# Questions at the interface of an antibody and a PhnB-like protein

The target, a PhnB-like domain-containing protein: MVLQAFINFNGNCREAVEFYAKTFGVEKQPMMTFGEMPDPDFPMTEDVKKRILYTALNIDGHNLMFSDTMPGMPFVAGNNMSLTYSTKDKKKIEKLFNALKKDGKVAMELQETFWSGFYGMVTDKFGIQWQLSLDDGKM

The starting antibody Fv: VH: QVQLVQSGAEVKKPGASVKVSCKAFGYTFTMYIIHWVRQAPGQGLEWVGWIDPKNGGTNYAQKFQGRVTMTRDTSISTAYMELSRLRSDDTAVYYCARYNFLLMVLNIWGQGTMVTVSS VL: DIQMTQSPSSVSASVGDRVTIACRASESIEAFFNWYQQRPGKAPQLLIYATSLLLSGVPSRFSGSGSGTDFTLTINSLQPEDFATYYCQQINYDSATFGGGTKLEIK

Co-folded model of the target and the binder:
């Protein structure tokens, strides 16, 4: 059994996953769509059929899972959760941070902190909060 | 057409077991969880449990733990519910229902199977 | 286990009346809340899902509302076909729980 993150989007999951696959340099996995689960009581428009029911990315051996919500269901993006990416490769931290901040909002520019010599906080263009941290043993 | 067809009525004595079948038509059986719900004569709906046909995983209402076993045969798209050590208050119509995970609803129901437990 | 308390257990009403059925959960959960209609001798039929959304083909005289622990089903201007038993349901990934039912009878 393993704990994993599951990220929901409100119709733009495919775009987000393609962005993350490119950003992290990983292969896209098959995307299961809402259209693959027909229900006679719940006919879908073509736009809804294209929404992502499930997909994942494997980033450095860890799965990150993704889906779209069904239209009309409650969807509220919050600010109390974030994903932390840590690596010993400082150049990778800088590359990832610069990619994630594009059209996003930087909360903390890459800088030294008491827990890491190269740390930054950014909300990307899809509203996902990231912490990027050099794993240099300071904590 | 999407439907669930259940086995016929059963009459059992106290202490016996009953096994009700629920055959799925018109969809990929392994893609949807099957719930079981019963209704005693003149009474309300009572949830019994569910089975995931993909892997055989189950979850049962506490009242039925130790007496109910849910299984499936994916080769014939059929779910089963077996209830053992029957007693007269197990007399009920037993329904299977298909779960739509996306909307969190039970909207496709079998026709029901009457199980009568009498001495 | 979540308990669902549905009230009233029965109600007598006339065609054209407005009826409200209440359902209370024993604790607040972020779960889907559904309503079912059951005619005698038939399987239950989904009526309302996600608290307030009508299944396709359900007349607009039916409405659902609520949040937290308190939910209601309202039928405006009752029709002869509305005389049935109504059940609320809480459902999540783990389990489902039905209310005790409300039998709606013609006066």
């Amino acid at each position: 059994m393993v704990l994993q993150a599951f990220i929901n989007f409100n119709g733009n999951c495919r775009e987000a996953v393609e962005f993350y696959a490119k950003t992290f340099g990983v292969e896209k996995q098959p995307m299961m769509t809402f259209g693959e689960m027909p229900d006679p009581d719940f006919p879908m428009t073509e736009d809804v059929k294209k929404r992502i029911l499930y997909t994942a990315l494997n980033i450095d051996g860890h799965n990150l899972m993704f889906s779209d919500t069904m239209p009309g269901m409650p969807f509220v993006a919050g600010n109390n959760m974030s994903l932390t990416y840590s690596t010993k490769d400082k150049k990778k931290i800088e590359k990832l941070f610069n990619a994630l901040k594009k059209d996003g909002k930087v909360a903390m520019e890459l800088q030294e902190t008491f827990w890491s010599g190269f740390y930054g906080m950014v909300t990307d263009k899809f509203g996902i909060q990231w912490q990027l941290s050099l794993d240099d043993g300071k904590m | 057409q999407v439907q669930l067809v259940q086995s016929g009525a059963e009459v059992k004595k106290p202490g016996a077991s009953v096994k009700v079948s629920c055959k799925a038509f018109g969809y990929t059986f392994t893609m949807y969880i099957i719930h079981w719900v019963r209704q005693a004569p003149g009474q309300g709906l009572e949830w019994v449990g569910w089975i995931d046909p993909k892997n055989g995983g189950t979850n049962y209402a506490q009242k039925f733990q130790g007496r109910v076993t849910m299984t499936r045969d994916t080769s014939i798209s059929t779910a089963y519910m077996e209830l053992s050590r029957l007693r007269s208050d197990d007399t009920a119509v037993y329904y299977c229902a298909r779960y739509n995970f996306l909307l969190m609803v039970l909207n496709i129901w079998g026709q029901g199977t009457m199980v009568t437990v009498s001495s | 286990d979540i308990q669902m308390t549905q009230s009233p257990s029965s109600v007598s009403a006339s065609v054209g009346d407005r009826v409200t059925i209440a359902c209370r959960a024993s604790e607040s959960i972020e779960a889907f809340f559904n309503w079912y209609q059951q005619r005698p001798g038939k399987a239950p039929q989904l009526l309302i899902y996600a608290t307030s959304l009508l299944l396709s083909g359900v007349p607009s005289r039916f409405s659902g509302s609520g949040s937290g622990t308190d939910f209601t089903l309202t039928i405006n201007s009752l029709q002869p076909e509305d005389f049935a038993t109504y059940y609320c349901q809480q459902i999540n990934y783990d389990s489902a729980t039905f209310g005790g039912g409300t039998k709606l009878e013609i006066k």

The site is mostly loop. Target Asp39 and Asp41 present negative charges beside Pro38 and Pro40, while Met37, Phe42, Met70 and Met73 offer hydrophobic surface. Antibody residues are marked heavy or light and numbered sequentially along each chain. All structures and binding changes here are computed predictions, and none is measured.

## Round 1: heavy N107T

Heavy Asn107, in CDR-H3, hydrogen-bonds to target Asp39 and Asp41. Would we anticipate a drop in predicted binding with threonine there?

Yes, binding is predicted to be weaker, and the start remains our working design. The variant has no reliable pose, but threonine's shorter reach may keep it from bridging the aspartates.

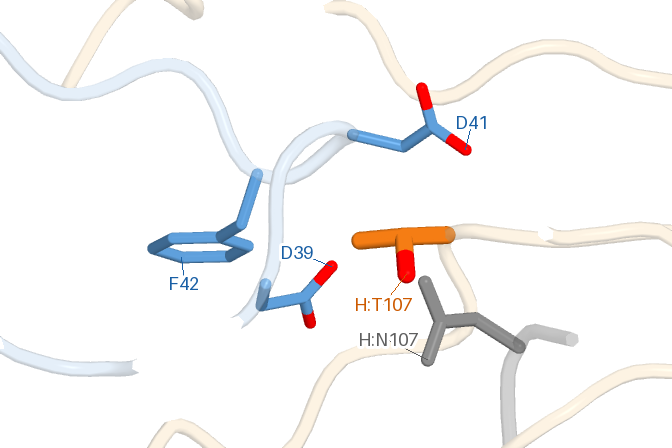
Heavy N107T, with the old side chain in gray, the new one in orange, and target Asp39, Asp41 and Phe42 in blue. Only one of the repeated predictions is pictured each time, with dashes for its possible hydrogen bonds; the discussion ignores those that don't recur across predictions.

## Round 2: heavy N107E/light Y49R

Now heavy Asn107, beside those aspartates, becomes glutamate, and light Tyr49, a framework residue resting on target Phe42, becomes arginine. Is this predicted to be a worse binder?

Yes, it is predicted to bind worse, and we keep neither swap. Its placement is uncertain. Glutamate could repel the aspartates, and arginine gives up an aromatic ring, so either might be responsible.

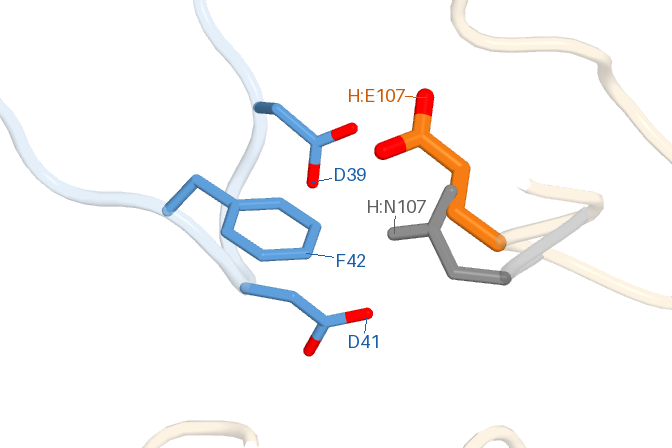
Heavy N107E, overlaid on the earlier pose, with target Asp39, Asp41 and Phe42.

## Round 3: heavy R98P/N107S

Heavy Arg98 forms a salt bridge with target Asp39, which heavy Asn107 also engages. With proline and serine in their places, is binding increased, decreased or unchanged?

Decreased, by prediction, so the working design stands. No dependable structure emerges, though proline removes a positive charge and may distort the base of CDR-H3, while serine shortens a hydrogen-bond donor.

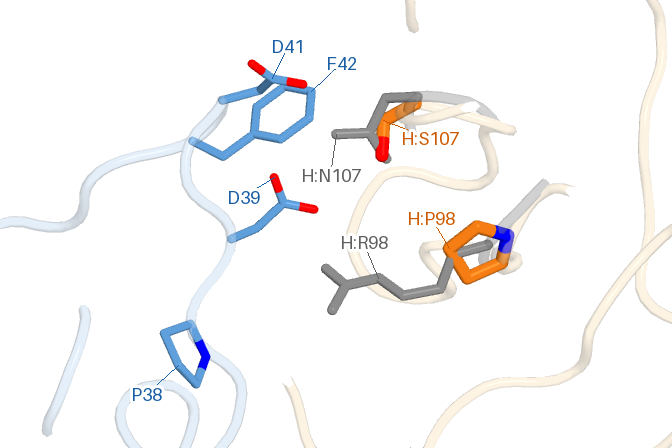
Heavy R98P/N107S, overlaid on the earlier pose, with target Pro38, Asp39, Asp41 and Phe42.

## Round 4: heavy M31V/L102W

Heavy Met31, in CDR-H1, lies against target Met32 and Met37, while heavy Leu102 only grazes target Phe34, Met44, Leu53 and Met70. Should we worry about putting in valine and tryptophan?

Yes, binding is predicted to worsen, and both swaps are dropped. The new contacts are unresolved. Valine may fall short of the methionines, or tryptophan may need more room than is available.

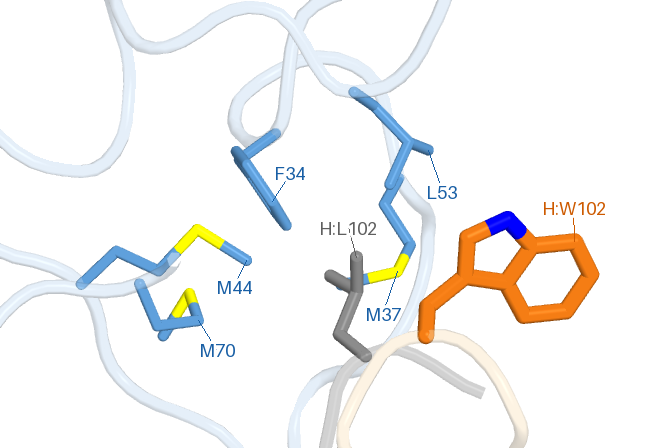
Heavy L102W among target Phe34, Met37, Met44, Leu53 and Met70.

## Round 5: heavy N107L

Leucine is close in shape to heavy Asn107, the partner of target Asp39 and Asp41. Would we expect this swap to weaken binding?

Yes, binding is expected to be weaker, so asparagine stays. Without a trustworthy pose we can only infer the cause: leucine's side chain cannot donate hydrogen bonds, and placing hydrocarbon against carboxylates is usually costly.

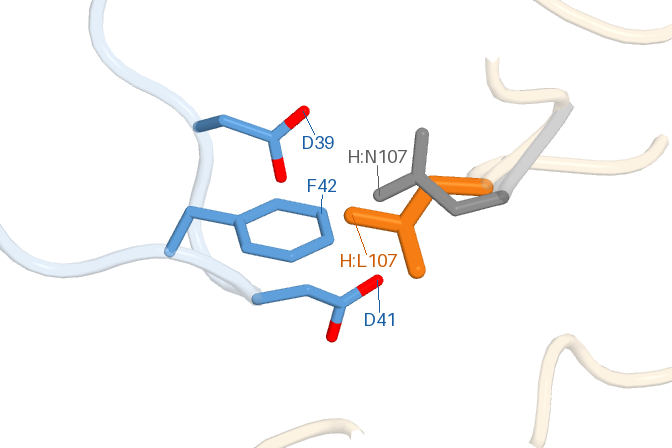
Heavy N107L, overlaid on the earlier pose, with target Asp39, Asp41 and Phe42.

## Round 6: heavy L103I/light L55Y

Heavy Leu103 touches target Phe42, and light Leu55, in CDR-L2, touches target Asp41 and Phe42. Are isoleucine and tyrosine expected to make a worse binder?

Yes, modelled binding is worse, and we leave the pair behind. The geometry is unsettled. Altered branching or the bulkier ring might disturb the fit around target Phe42, but we cannot separate their effects.

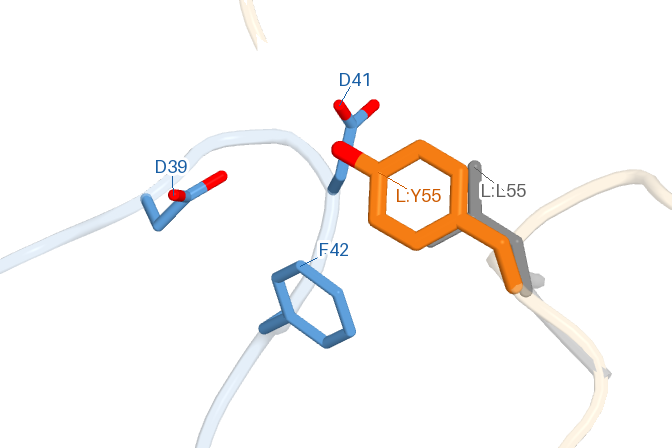
Light L55Y, overlaid on the earlier pose, with target Asp39, Asp41 and Phe42.

## Round 7: heavy L102I/L103I

Heavy Leu102 skims the patch around target Phe34, and heavy Leu103 meets target Phe42. If both become isoleucine, does binding rise, fall or hold?

Predicted binding falls, and both leucines stay. There is no firm pose to inspect. Since size and hydrophobicity hardly change, shape is the likely issue, as isoleucine branches closer to the backbone.

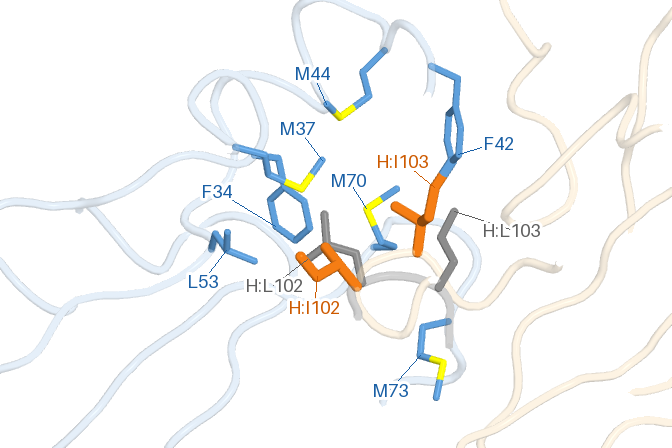
Heavy L102I/L103I with target residues including Phe34, Phe42, Met70 and Met73.

## Round 8: heavy L103V

Suppose heavy Leu103, against target Phe42, shrinks to valine with nothing else changed. Is there cause for concern?

Yes, binding is predicted to worsen, and the working design is unchanged. The variant cannot be placed with confidence, so contacts offer no explanation.

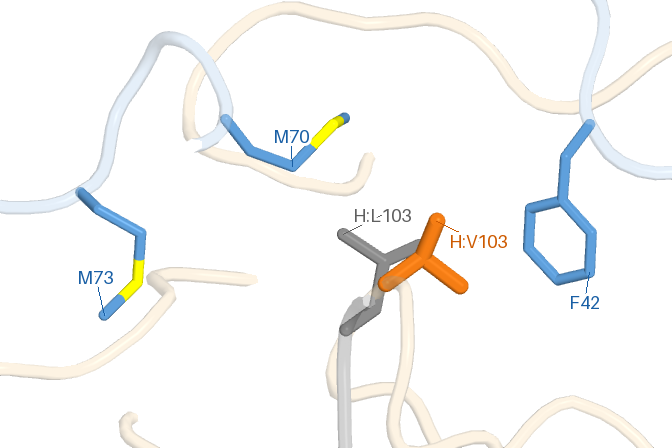
Heavy L103V beside target Phe42, Met70 and Met73.

## Round 9: heavy F101M

Heavy Phe101 sits in CDR-H3 without any consistent contact with the target. Would we anticipate a drop in predicted binding with methionine?

No, binding is predicted to be better, and heavy F101M enters the working design. The methionine settles against target Met37, and heavy Leu103 gains contact with target Met73. A flexible chain plausibly fits where the rigid ring cannot, letting the loop seat more closely.

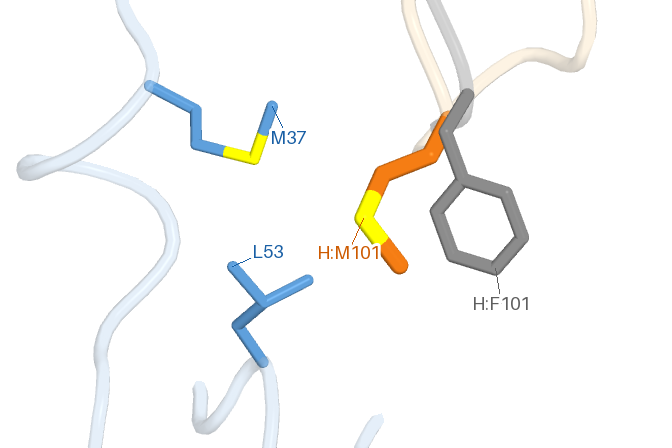
Heavy F101M beside target Met37 and Leu53.

## Round 10: light Y49F

Light Tyr49 leans on target Phe42, and phenylalanine removes only its hydroxyl. Is the result expected to be a worse binder than the working design?

Yes, it is predicted to bind far worse, so tyrosine stays. No reliable pose results, and the earlier ring contact does not explain so large a loss. The hydroxyl may support the local structure in some way we cannot see.

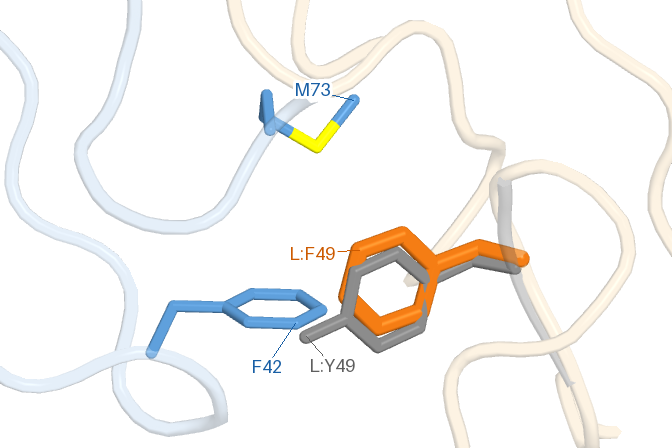
Light Y49F, overlaid on the earlier pose, with target Phe42 and Met73.

## Round 11: light F32Y/L55K

Light Phe32, in CDR-L1, has no lasting target contact, while light Leu55 now touches target Phe42. How would you classify binding with tyrosine and lysine there: increased, decreased or unchanged?

Increased, by prediction, and both swaps carry forward. Light Tyr32 meets target Met73, and light Lys55 lies along target Asp41 and Phe42, forming a salt bridge with the aspartate. Heavy Leu102 loses contact with target Leu53. Lysine's hydrocarbon stem and charged tip seem suited to this mixed surface, but either swap could supply the gain.

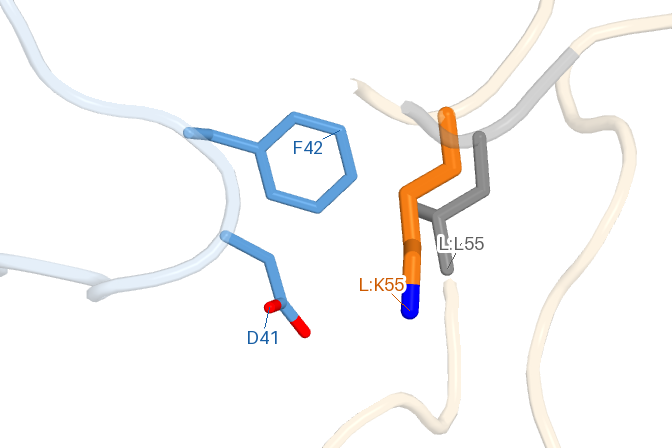
Light L55K beside target Asp41 and Phe42.

## Round 12: heavy N100R

Heavy Asn100 hydrogen-bonds to target Asp39. Should we fear for binding if it becomes a positively charged arginine?

Yes, binding is predicted to worsen sharply, and asparagine is retained. The structure is uncertain, but arginine may be too long for a spot where heavy Arg98 and Asn107 already surround the aspartate. Opposite charges still need a workable geometry.

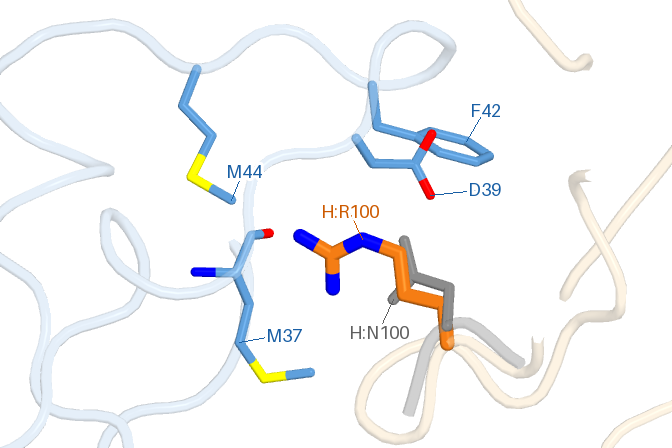
Heavy N100R, overlaid on the earlier pose, with target Met37, Asp39, Phe42 and Met44.

## Round 13: heavy R98Y

In the working design, heavy Arg98 pairs with target Asp39 and hydrogen-bonds to the backbone of target Pro38. Would we expect a tyrosine variant to bind less well?

Yes, binding is expected to be much weaker, and we discard the variant. Although no convincing pose is available, a neutral ring cannot form the salt bridge, which probably accounts for part of the loss.

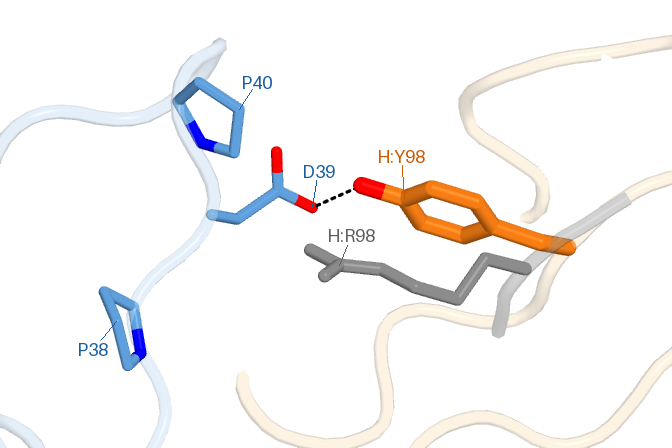
Heavy R98Y beside target Pro38, Asp39 and Pro40.

## Round 14: heavy R98A/N107S

Heavy Arg98 holds target Pro38 and Asp39, while heavy Asn107 bonds to target Asp39 and Asp41 and touches Phe42. Is the binder predicted to be worse with alanine and serine?

Yes, modelled binding is far worse, and neither swap is kept. Alanine makes no stable contact, and serine retains only the bond to target Asp39. Heavy Val2 and Tyr27 pick up target Pro38, and heavy Leu102 regains target Leu53. That added packing apparently cannot make up for the depleted polar network.

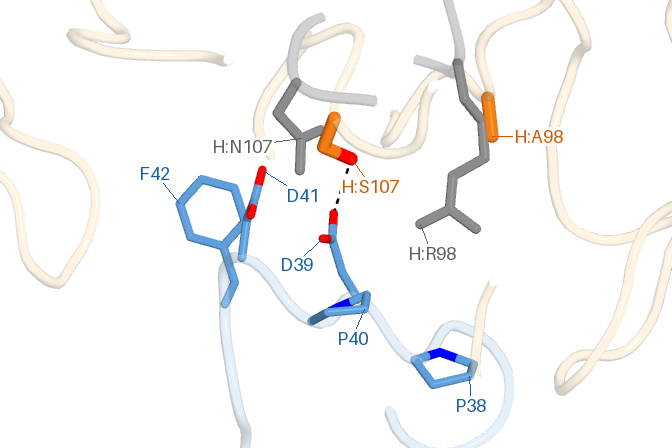
Heavy R98A/N107S with the target stretch from Pro38 to Phe42.

## Round 15: heavy L103V

Heavy Leu103 now nestles among target Phe42, Met70 and Met73. With valine in this setting, does binding go up, go down or stay level?

Predicted binding goes up, and valine joins the working design. It touches the same target residues, so the contacts alone do not explain the gain. This very swap fares worse in round 8, before heavy F101M and light F32Y/L55K. Those changes may reseat the interface so that a smaller side chain fits better.

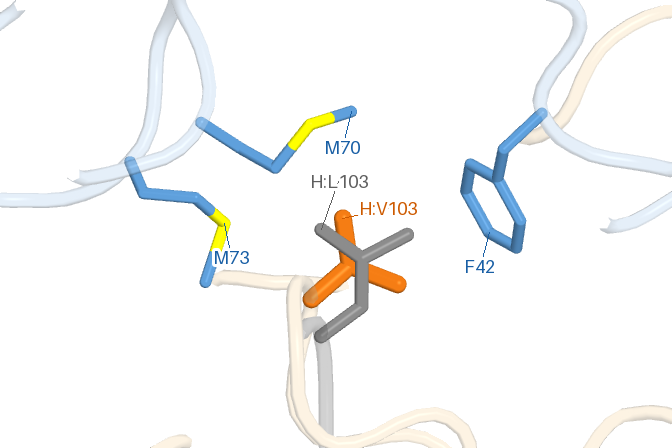
Heavy L103V among target Phe42, Met70 and Met73.

## Round 16: heavy N107Y/light K55S

Heavy Asn107 engages target Asp39, Asp41 and Phe42, and light Lys55 makes a salt bridge with target Asp41. Should swapping them for tyrosine and serine worry us?

Yes, binding is predicted to be far weaker, and both swaps are set aside. We have no secure pose, but tyrosine may crowd the acidic loop, while serine removes a complementary charge.

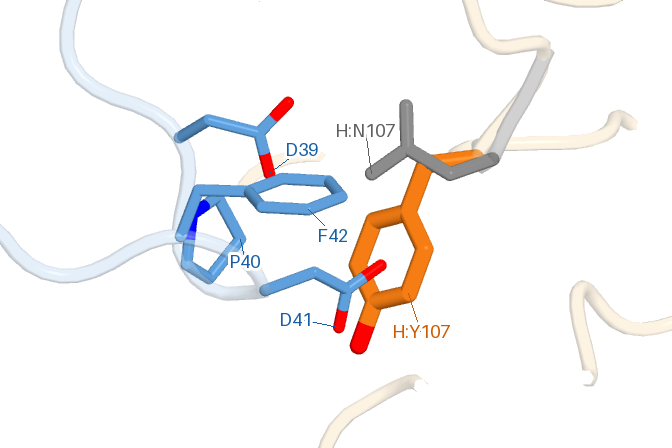
Heavy N107Y, overlaid on the earlier pose, with target Asp39, Pro40, Asp41 and Phe42.

## Round 17: light L53N

Light Leu53, in CDR-L2, just brushes target Gly72. Would an asparagine variant be expected to bind less well?

No, comparable binding is predicted, and the working design keeps leucine. Asparagine hydrogen-bonds to the backbone of target Gly72, while heavy Asn107 loses contact with target Phe42. These effects may cancel, or the new bond may merely replace one to water.

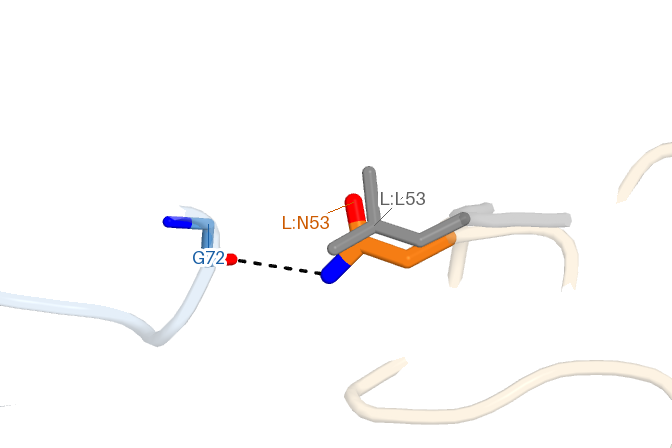
Light L53N beside target Gly72.

## What does this target want from a binder?

The best design comes from round 15 and carries heavy F101M/L103V and light F32Y/L55K. It is predicted to bind far better than the start, with moderate confidence in the modelled interface.

Its sequence: VH: QVQLVQSGAEVKKPGASVKVSCKAFGYTFTMYIIHWVRQAPGQGLEWVGWIDPKNGGTNYAQKFQGRVTMTRDTSISTAYMELSRLRSDDTAVYYCARYNMLVMVLNIWGQGTMVTVSS VL: DIQMTQSPSSVSASVGDRVTIACRASESIEAYFNWYQQRPGKAPQLLIYATSLLKSGVPSRFSGSGSGTDFTLTINSLQPEDFATYYCQQINYDSATFGGGTKLEIK

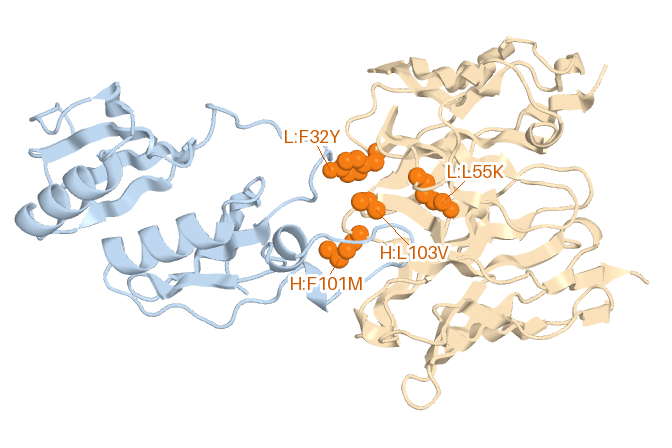
The whole final complex, with the target in pale blue, the binder in pale orange, and the side chains changed by heavy F101M/L103V and light F32Y/L55K as orange spheres.

The predictions favor closely fitted polar partners for the acidic loop: arginine at heavy 98 and asparagine at heavy 100 for target Asp39, and asparagine at heavy 107 to span target Asp39 and Asp41. Lysine at light 55 adds a salt bridge to target Asp41, though it is tested only together with light Tyr32, which finally rests on target Met73 and Pro74.

Around that network, they favor hydrophobic side chains of the appropriate shape. Heavy Met31, Tyr32 and Met101 cover target Met37, and heavy Leu102 meets target Phe34 and Met70. Heavy Val103 and Val105 join light Leu46 and Tyr49 around target Phe42, with valine at heavy 103 preferred only once the other retained swaps are present.

They argue against replacing heavy Arg98 or Asn107, putting arginine at heavy 100, or removing the hydroxyl of light Tyr49. Even a conservative swap needs judging in the design that will carry it.